Side-chain replacements in a nanobody against MoaE

The nanobody covered a surface of helices and neighbouring strands, bearing both aromatic and basic side chains, on the molybdenum cofactor biosynthesis protein MoaE from a Dehalococcoidia bacterium. All structures and changes in binding described here were computed, and none was measured in the laboratory.

Target: MLIRVTSEQLHPQEAIDAVRQNEAGAIDVFLGIVRNSNKGRAVNHLVYEAYPSMAEKTMLELAEEAVERFDLTGSAVLHRTGRLEIGETSLLVAVSAGHRAATFEAGHWLVNEIKRRVPVWKKEVWADGEEWIEGPESLGIERAPASIQDS

Starting nanobody: EVQLVESGGGLVQPGGSLRLSCAASGRTDGVIAMGWYRQAPGKGRELVAGIDAYSGTTGYADSVKGRFTISRDNAKNTLYLQMNSLRPEDTAVYYCAFLGAYDYGGRIERKVYWGQGTLVTVSS

Folding the sequences together gives this model.
Amino acid sequence: MLIRVTSEQLHPQEAIDAVRQNEAGAIDVFLGIVRNSNKGRAVNHLVYEAYPSMAEKTMLELAEEAVERFDLTGSAVLHRTGRLEIGETSLLVAVSAGHRAATFEAGHWLVNEIKRRVPVWKKEVWADGEEWIEGPESLGIERAPASIQDS
Amino acid sequence: EVQLVESGGGLVQPGGSLRLSCAASGRTDGVIAMGWYRQAPGKGRELVAGIDAYSGTTGYADSVKGRFTISRDNAKNTLYLQMNSLRPEDTAVYYCAFLGAYDYGGRIERKVYWGQGTLVTVSS
């Protein structure tokens, strides 16, 4: 089982290799990628912040639960921190199982639980002629009316 | 919506102590983590301390480990930051931040709520 919170670039092959097992007939991989827009705004970059000890604990608990719930042969969950540019991977999840159905079900469940439970903090920086920087004046403006509507 | 009100900032001498409070109101049932950020003059905002709402696991910036303690009182819906052995470089505006995760039409959205900040000045 591979669990990591890191400021370094995430590499899908590392997660694939970590979950490859002789008894596994399938591997499913998810990449959470930085988009060029969110909530109707053009995104310049993202910043993720976390303490590895906090975030990795929750990631491990969820990965272990996924293994038991879906009878997986392997699980890997990696999250990147720091500044991420458009197109870079923020979240990497790999799961393996004897058969493909379990991998698709587990992958979907695990990604949702990571989004629901893992304590990582995200700042979006938008391009609008002047860069919005997270600070006192960004309270409510950054999040209030548009965040729910973008879903 | 979550509303956050910080208090407890002020002027203190080096080596002194302060306790910051952050009272939360509104819809707090989706909160998964809480934390304190600070912004010193001429610097970016820095995550100082965090606490996981489910497990109570804490994390700290290296610059404050052993001196600062984050804690919460769930009955009062209040987050605390105990700051001991304060140094001039701890001078900053401190912000309370709550991280929420919400299921919105089958899509899970994250939202960060911020307080307005409380000034801490550590000076002789």

Residues are numbered sequentially along each chain, without an antibody numbering scheme, and belong to the nanobody unless assigned to the target. Each variant was made from, and compared with, the best design so far, called the current lead.

1. Leu99→Gly, Arg107→Tyr and Val112→Ile, all in CDR3, were predicted to impair binding severely. Leu99 had rested against the target's Pro119 and Trp121, Val112 had also met Trp121, and Arg107 had no consistent partner. The variant could not be placed reliably on the target. Removing the leucine's hydrophobic side chain was a plausible cause, although the three changes were not separated. The starting design remained the current lead.

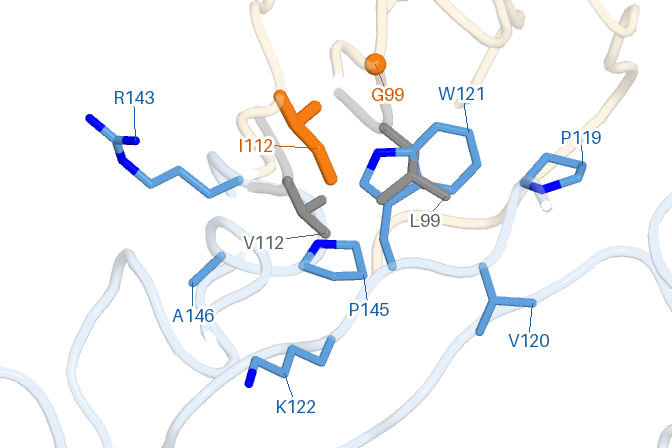
Val112→Ile and Leu99→Gly near the target's Pro119 and Trp121, with old side chains in gray, new ones in orange and target residues in blue. Throughout, dashed lines are the polar contacts of just the one model drawn; some don't hold up in repeat predictions, and the text doesn't count them.

2. Ala33→Gly in CDR1 underperformed in silico and was dropped. The alanine had fitted against the target's Pro119 and Trp121, which glycine only grazed. The nanobody shifted and gained contacts elsewhere, but these apparently did not offset the missing methyl group or the extra backbone flexibility of glycine.

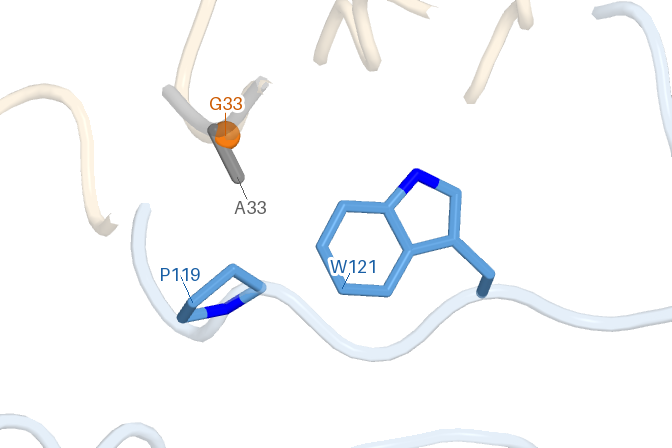
Ala33→Gly beside the target's Pro119 and Trp121, with the old nanobody superimposed on the new pose.

3. Predicted affinity increased with Gly59→Trp in CDR2 and Gly100→Ser and Val112→Met in CDR3. Where Gly59 had hardly reached the target, the broad indole ring lay against its Tyr51, Pro52 and Met54. Met112 retained contact with the target's Trp121, while position 100 stayed unengaged. As the pose moved, framework Tyr37 gained packing and a hydrogen bond with Trp121, Ala33 left the target's Pro119 and Trp121, and Leu47 lost its backbone hydrogen bond to Tyr51. The new tryptophan was the likeliest contributor, though unproven, and all three replacements entered the current lead.

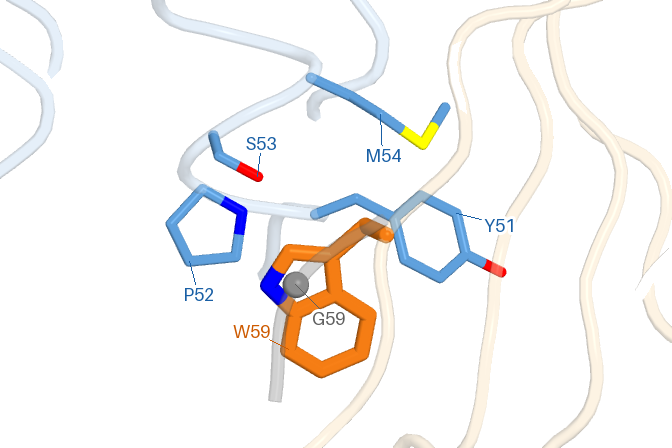
Gly59→Trp beside the target's Tyr51, Pro52 and Met54.

4. Ile32→Thr in CDR1 with Gly106→Glu in CDR3 was predicted to be strongly deleterious, and neither was kept. Ile32 had leaned on the target's Arg116 and Arg117, whose long stems offer nonpolar surface, and Gly106 had just brushed its Asn112. No dependable pose emerged. The smaller, more polar threonine may have packed poorly, or glutamate may not have fitted in place of glycine.

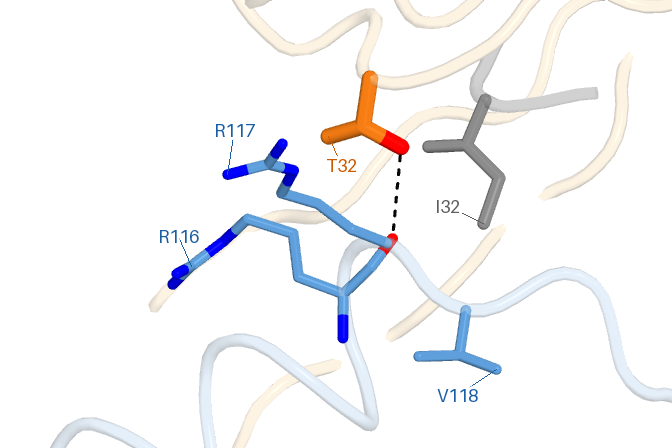
Ile32→Thr near the target's Arg116, Arg117 and Val118.

5. Asp52→Asn in CDR2 outperformed the current lead in silico and was carried forward. The aspartate had hydrogen-bonded to the target's Thr58, whereas asparagine settled against its Met54. Ile108 also gained contact with the target's Asn112, and Tyr54 lost contact with its Arg117. Since the two side chains are similar in size, the result suggested that a neutral amide was easier to bury beside methionine than a charged carboxylate.

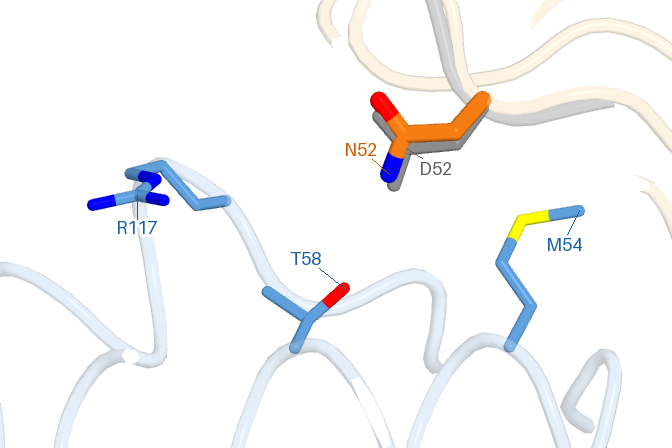
Asp52→Asn near the target's Met54, Thr58 and Arg117, with the old nanobody superimposed on the new pose.

6. With Gly50→Phe in CDR2 and Tyr102→Phe in CDR3, predicted affinity decreased sharply. Gly50 had made only marginal contact, but Phe50 pressed against the target's Tyr51, Met54 and Trp121. Position 102 lost a faint contact with the target's Ile148. The nanobody moved, separating Ala33 from Tyr51 and Trp59 from Pro52 on the target, and undoing Tyr37's packing against Trp121. The added ring may have wedged apart surfaces that already fitted. The variant was set aside.

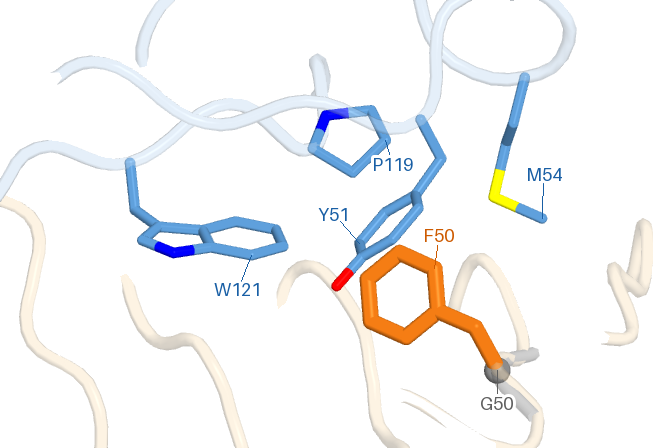
Gly50→Phe among the target's Tyr51, Met54, Pro119 and Trp121, with the old nanobody superimposed on the new pose.

7. Tyr54→Arg in CDR2 and Glu109→Tyr in CDR3 were predicted to improve binding, and both joined the current lead. Neither original residue had a lasting contact in the preceding design. Tyr109 now covered the target's Gly135, Pro136 and Leu139, a nonpolar patch well suited to an aromatic ring. Arg54 lay against the target's Arg117 despite their like charges, and a shift in pose brought Ile32 onto its Pro119. The tyrosine offered the simpler explanation, but its effect was not isolated.

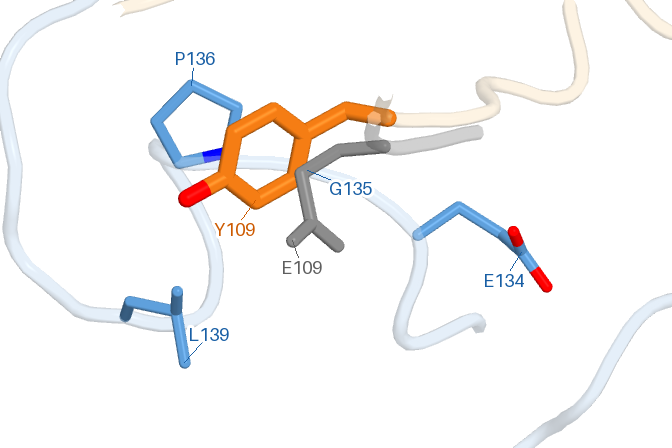
Glu109→Tyr beside the target's Gly135, Pro136 and Leu139.

8. The CDR3 pair Tyr102→Val and Arg110→Tyr underperformed by a wide margin in silico and was not retained. Tyr102 had only skimmed the target's Arg143. Arg110, however, had lain along the target's Lys115, hydrogen-bonded to the backbone of its Val118 and Val120, and made a main-chain hydrogen bond with its Glu134. The variant had no reliable pose. Tyrosine cannot reproduce arginine's array of hydrogen-bond donors, which made that replacement the likelier cause.

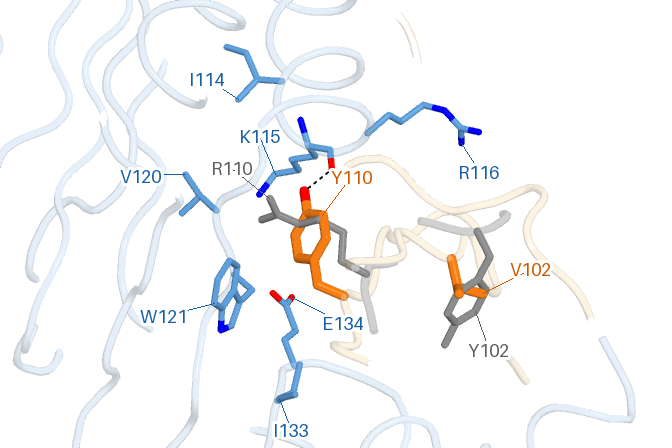
Arg110→Tyr and Tyr102→Val, with target residues including Lys115, Val120 and Glu134.

9. Tyr102→Trp, Asp103→Trp and Arg110→Trp were likewise predicted to be strongly deleterious. Besides replacing the lightly engaged Tyr102 and the hydrogen-bonding Arg110, they removed Asp103's salt bridge to the target's Arg116. Again the complex could not be modelled with confidence. Bulky rings apparently could not substitute for these polar interactions, or simply crowded CDR3. The current lead stood.

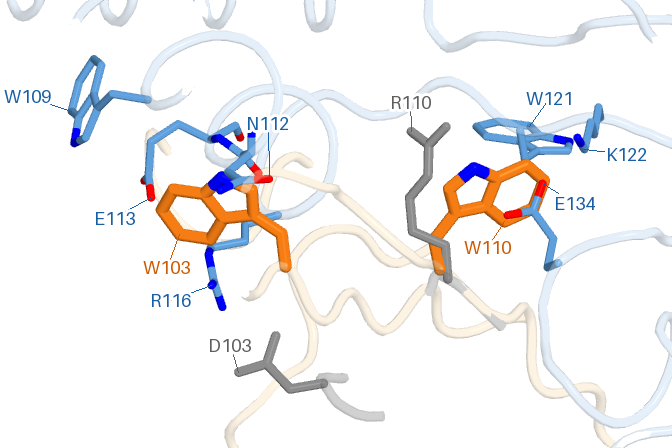
Arg110→Trp and Asp103→Trp near the target's Arg116, Trp121 and Glu134, with the variant superimposed on the earlier design's pose.

10. Thr57→Val in CDR2 was predicted to be neutral and was not adopted. Threonine had hydrogen-bonded to the target's Lys57, and the similarly shaped valine packed against that lysine instead. Lysine has both a charged tip and a hydrocarbon stem, so either mode of contact seemed adequate.

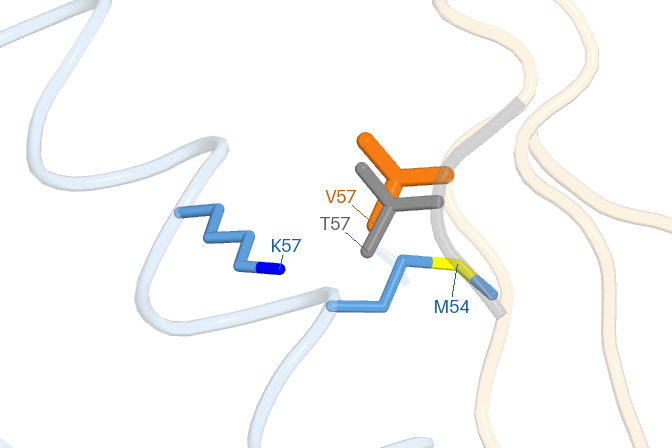
Thr57→Val beside the target's Met54 and Lys57.

11. Asp29→Ser in CDR1 with Asp103→Glu in CDR3 left predicted affinity essentially unchanged. Position 29 had no regular partner in either form, and Glu103 preserved the salt bridge to the target's Arg116 although the pose shifted. The negative charge appeared to matter more than side-chain length. The current lead kept both aspartates.

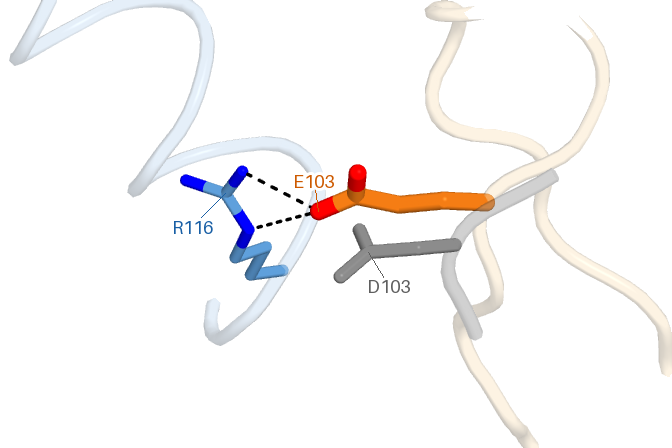
Asp103→Glu beside the target's Arg116.

12. Gly35→Val in CDR1 and Arg110→Ser in CDR3 were predicted to impair binding greatly, and were discarded. Valine turned a glancing contact with the target's Tyr51 into close packing. Serine, however, made none of the arginine's hydrogen bonds and scarcely reached the target's Gly135. In the altered pose, Ala33 and Trp59 lost the target's Tyr51 and Pro52, respectively. Every variant lacking Arg110 had fared very poorly, implicating that residue, although it was never replaced alone.

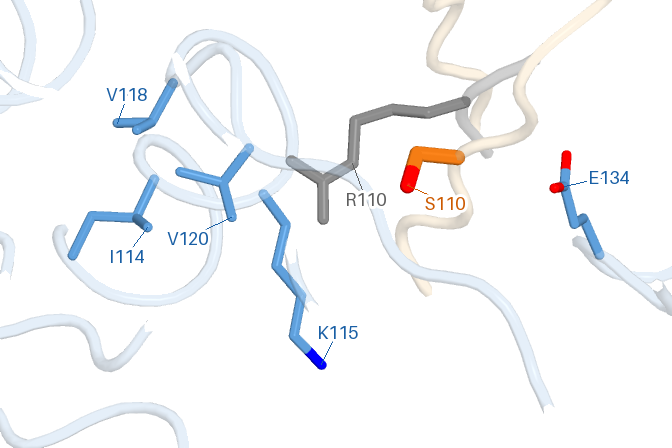
Arg110→Ser near the target's Lys115, Val118, Val120 and Glu134.

13. Predicted affinity decreased steeply with Ile32→Tyr in CDR1 and the CDR2 reversion Trp59→Gly. Tyr32 still met the target's Arg116 and Arg117 but missed its Pro119, while Gly59 gave up the tryptophan's packing against the target's Tyr51 and Pro52. The nanobody shifted, regaining framework backbone hydrogen bonds to Tyr51 but losing contacts made by Ala33, Tyr37 and Asn52. The result was consistent with an important role for Trp59, though the bulkier Tyr32 may have shared responsibility. Neither change was kept.

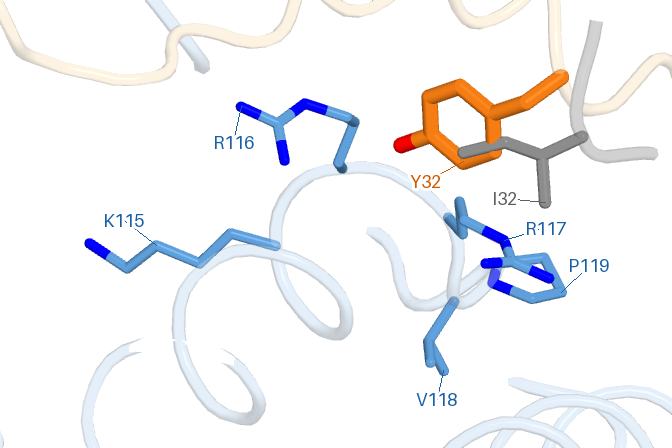
Ile32→Tyr near the target's Arg116, Arg117 and Pro119.

14. Thr57→Val, Asp103→Glu and Tyr104→Arg together performed about as well as the current lead in silico, and did not displace it. Val57 traded a hydrogen bond for packing against the target's Met54 and Lys57, and Glu103 maintained the salt bridge. In CDR3, Tyr104 had rested on the target's Ile141 and Ala144, whereas arginine found no stable partner in the shifted pose. As the first two replacements had appeared in neutral variants, that tyrosine contact seemed dispensable.

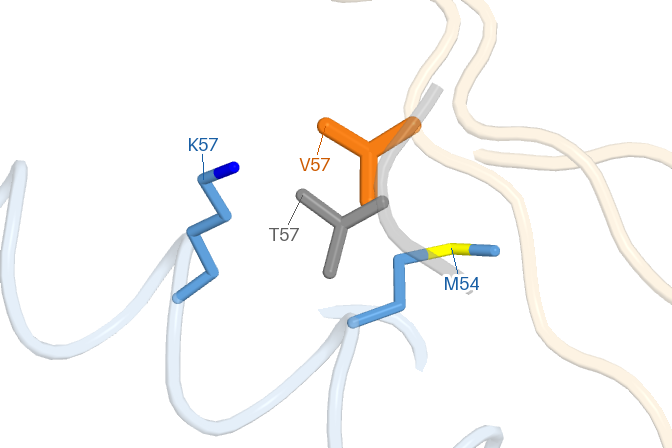
Thr57→Val next to the target's Met54 and Lys57.

15. Ile108→Arg in CDR3 was predicted to be deleterious and was rejected. Isoleucine had nestled against the target's Asn112, Lys115 and Arg116. Arginine kept those neighbours and added a hydrogen bond to the Asn112 backbone, but it also put a positive charge close to Arg116. Repulsion, or the cost of partly burying that charge, probably outweighed the extra bond.

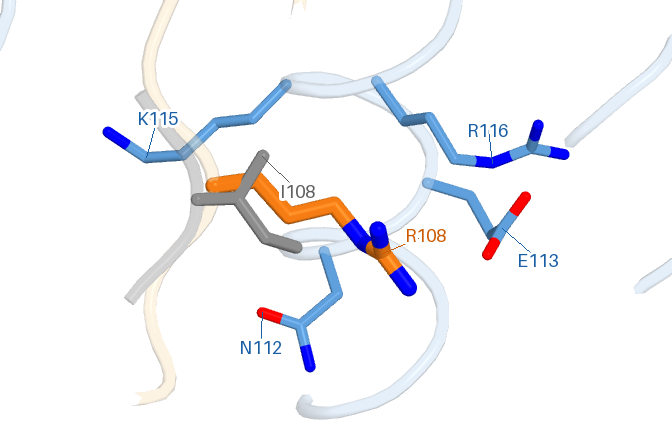
Ile108→Arg among the target's Asn112, Lys115 and Arg116.

The best design overall was variant 7, which carried Asp52→Asn, Tyr54→Arg, Gly59→Trp, Gly100→Ser, Glu109→Tyr and Val112→Met. Its interface was modelled with confidence, and its predicted binding was far better than that of the starting nanobody.

Final nanobody: EVQLVESGGGLVQPGGSLRLSCAASGRTDGVIAMGWYRQAPGKGRELVAGINARSGTTWYADSVKGRFTISRDNAKNTLYLQMNSLRPEDTAVYYCAFLSAYDYGGRIYRKMYWGQGTLVTVSS

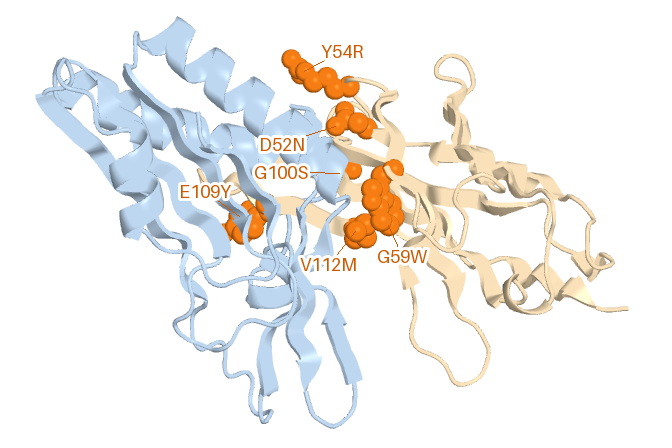
The final complex, with the target in pale blue, the nanobody in pale orange and side chains that differ from the start as orange spheres.

The predictions favored a binder that combined nonpolar packing with a few well-placed polar groups. On the target's Tyr51 and Pro52 they favored a large aromatic ring at position 59, with small residues nearby at 33, 35 and 50, and beside its Met54 a neutral amide at 52. Leu99, Met112 and Tyr37 covered the target's Trp121, and an aromatic ring at 109 suited the patch around its Pro136. The basic helix carrying the target's Lys115 to Arg117 was best matched by isoleucines at 32 and 108 and either acidic residue at 103, while arginine at 110 bonded to the adjoining target backbone. Positions 29, 57 and 104 appeared tolerant. The changes to avoid were loss of Arg110, glycine in place of packing side chains, extra bulk at 50 and positive charge at 108, although only the penalties for Ala33→Gly and Ile108→Arg were computed in isolation.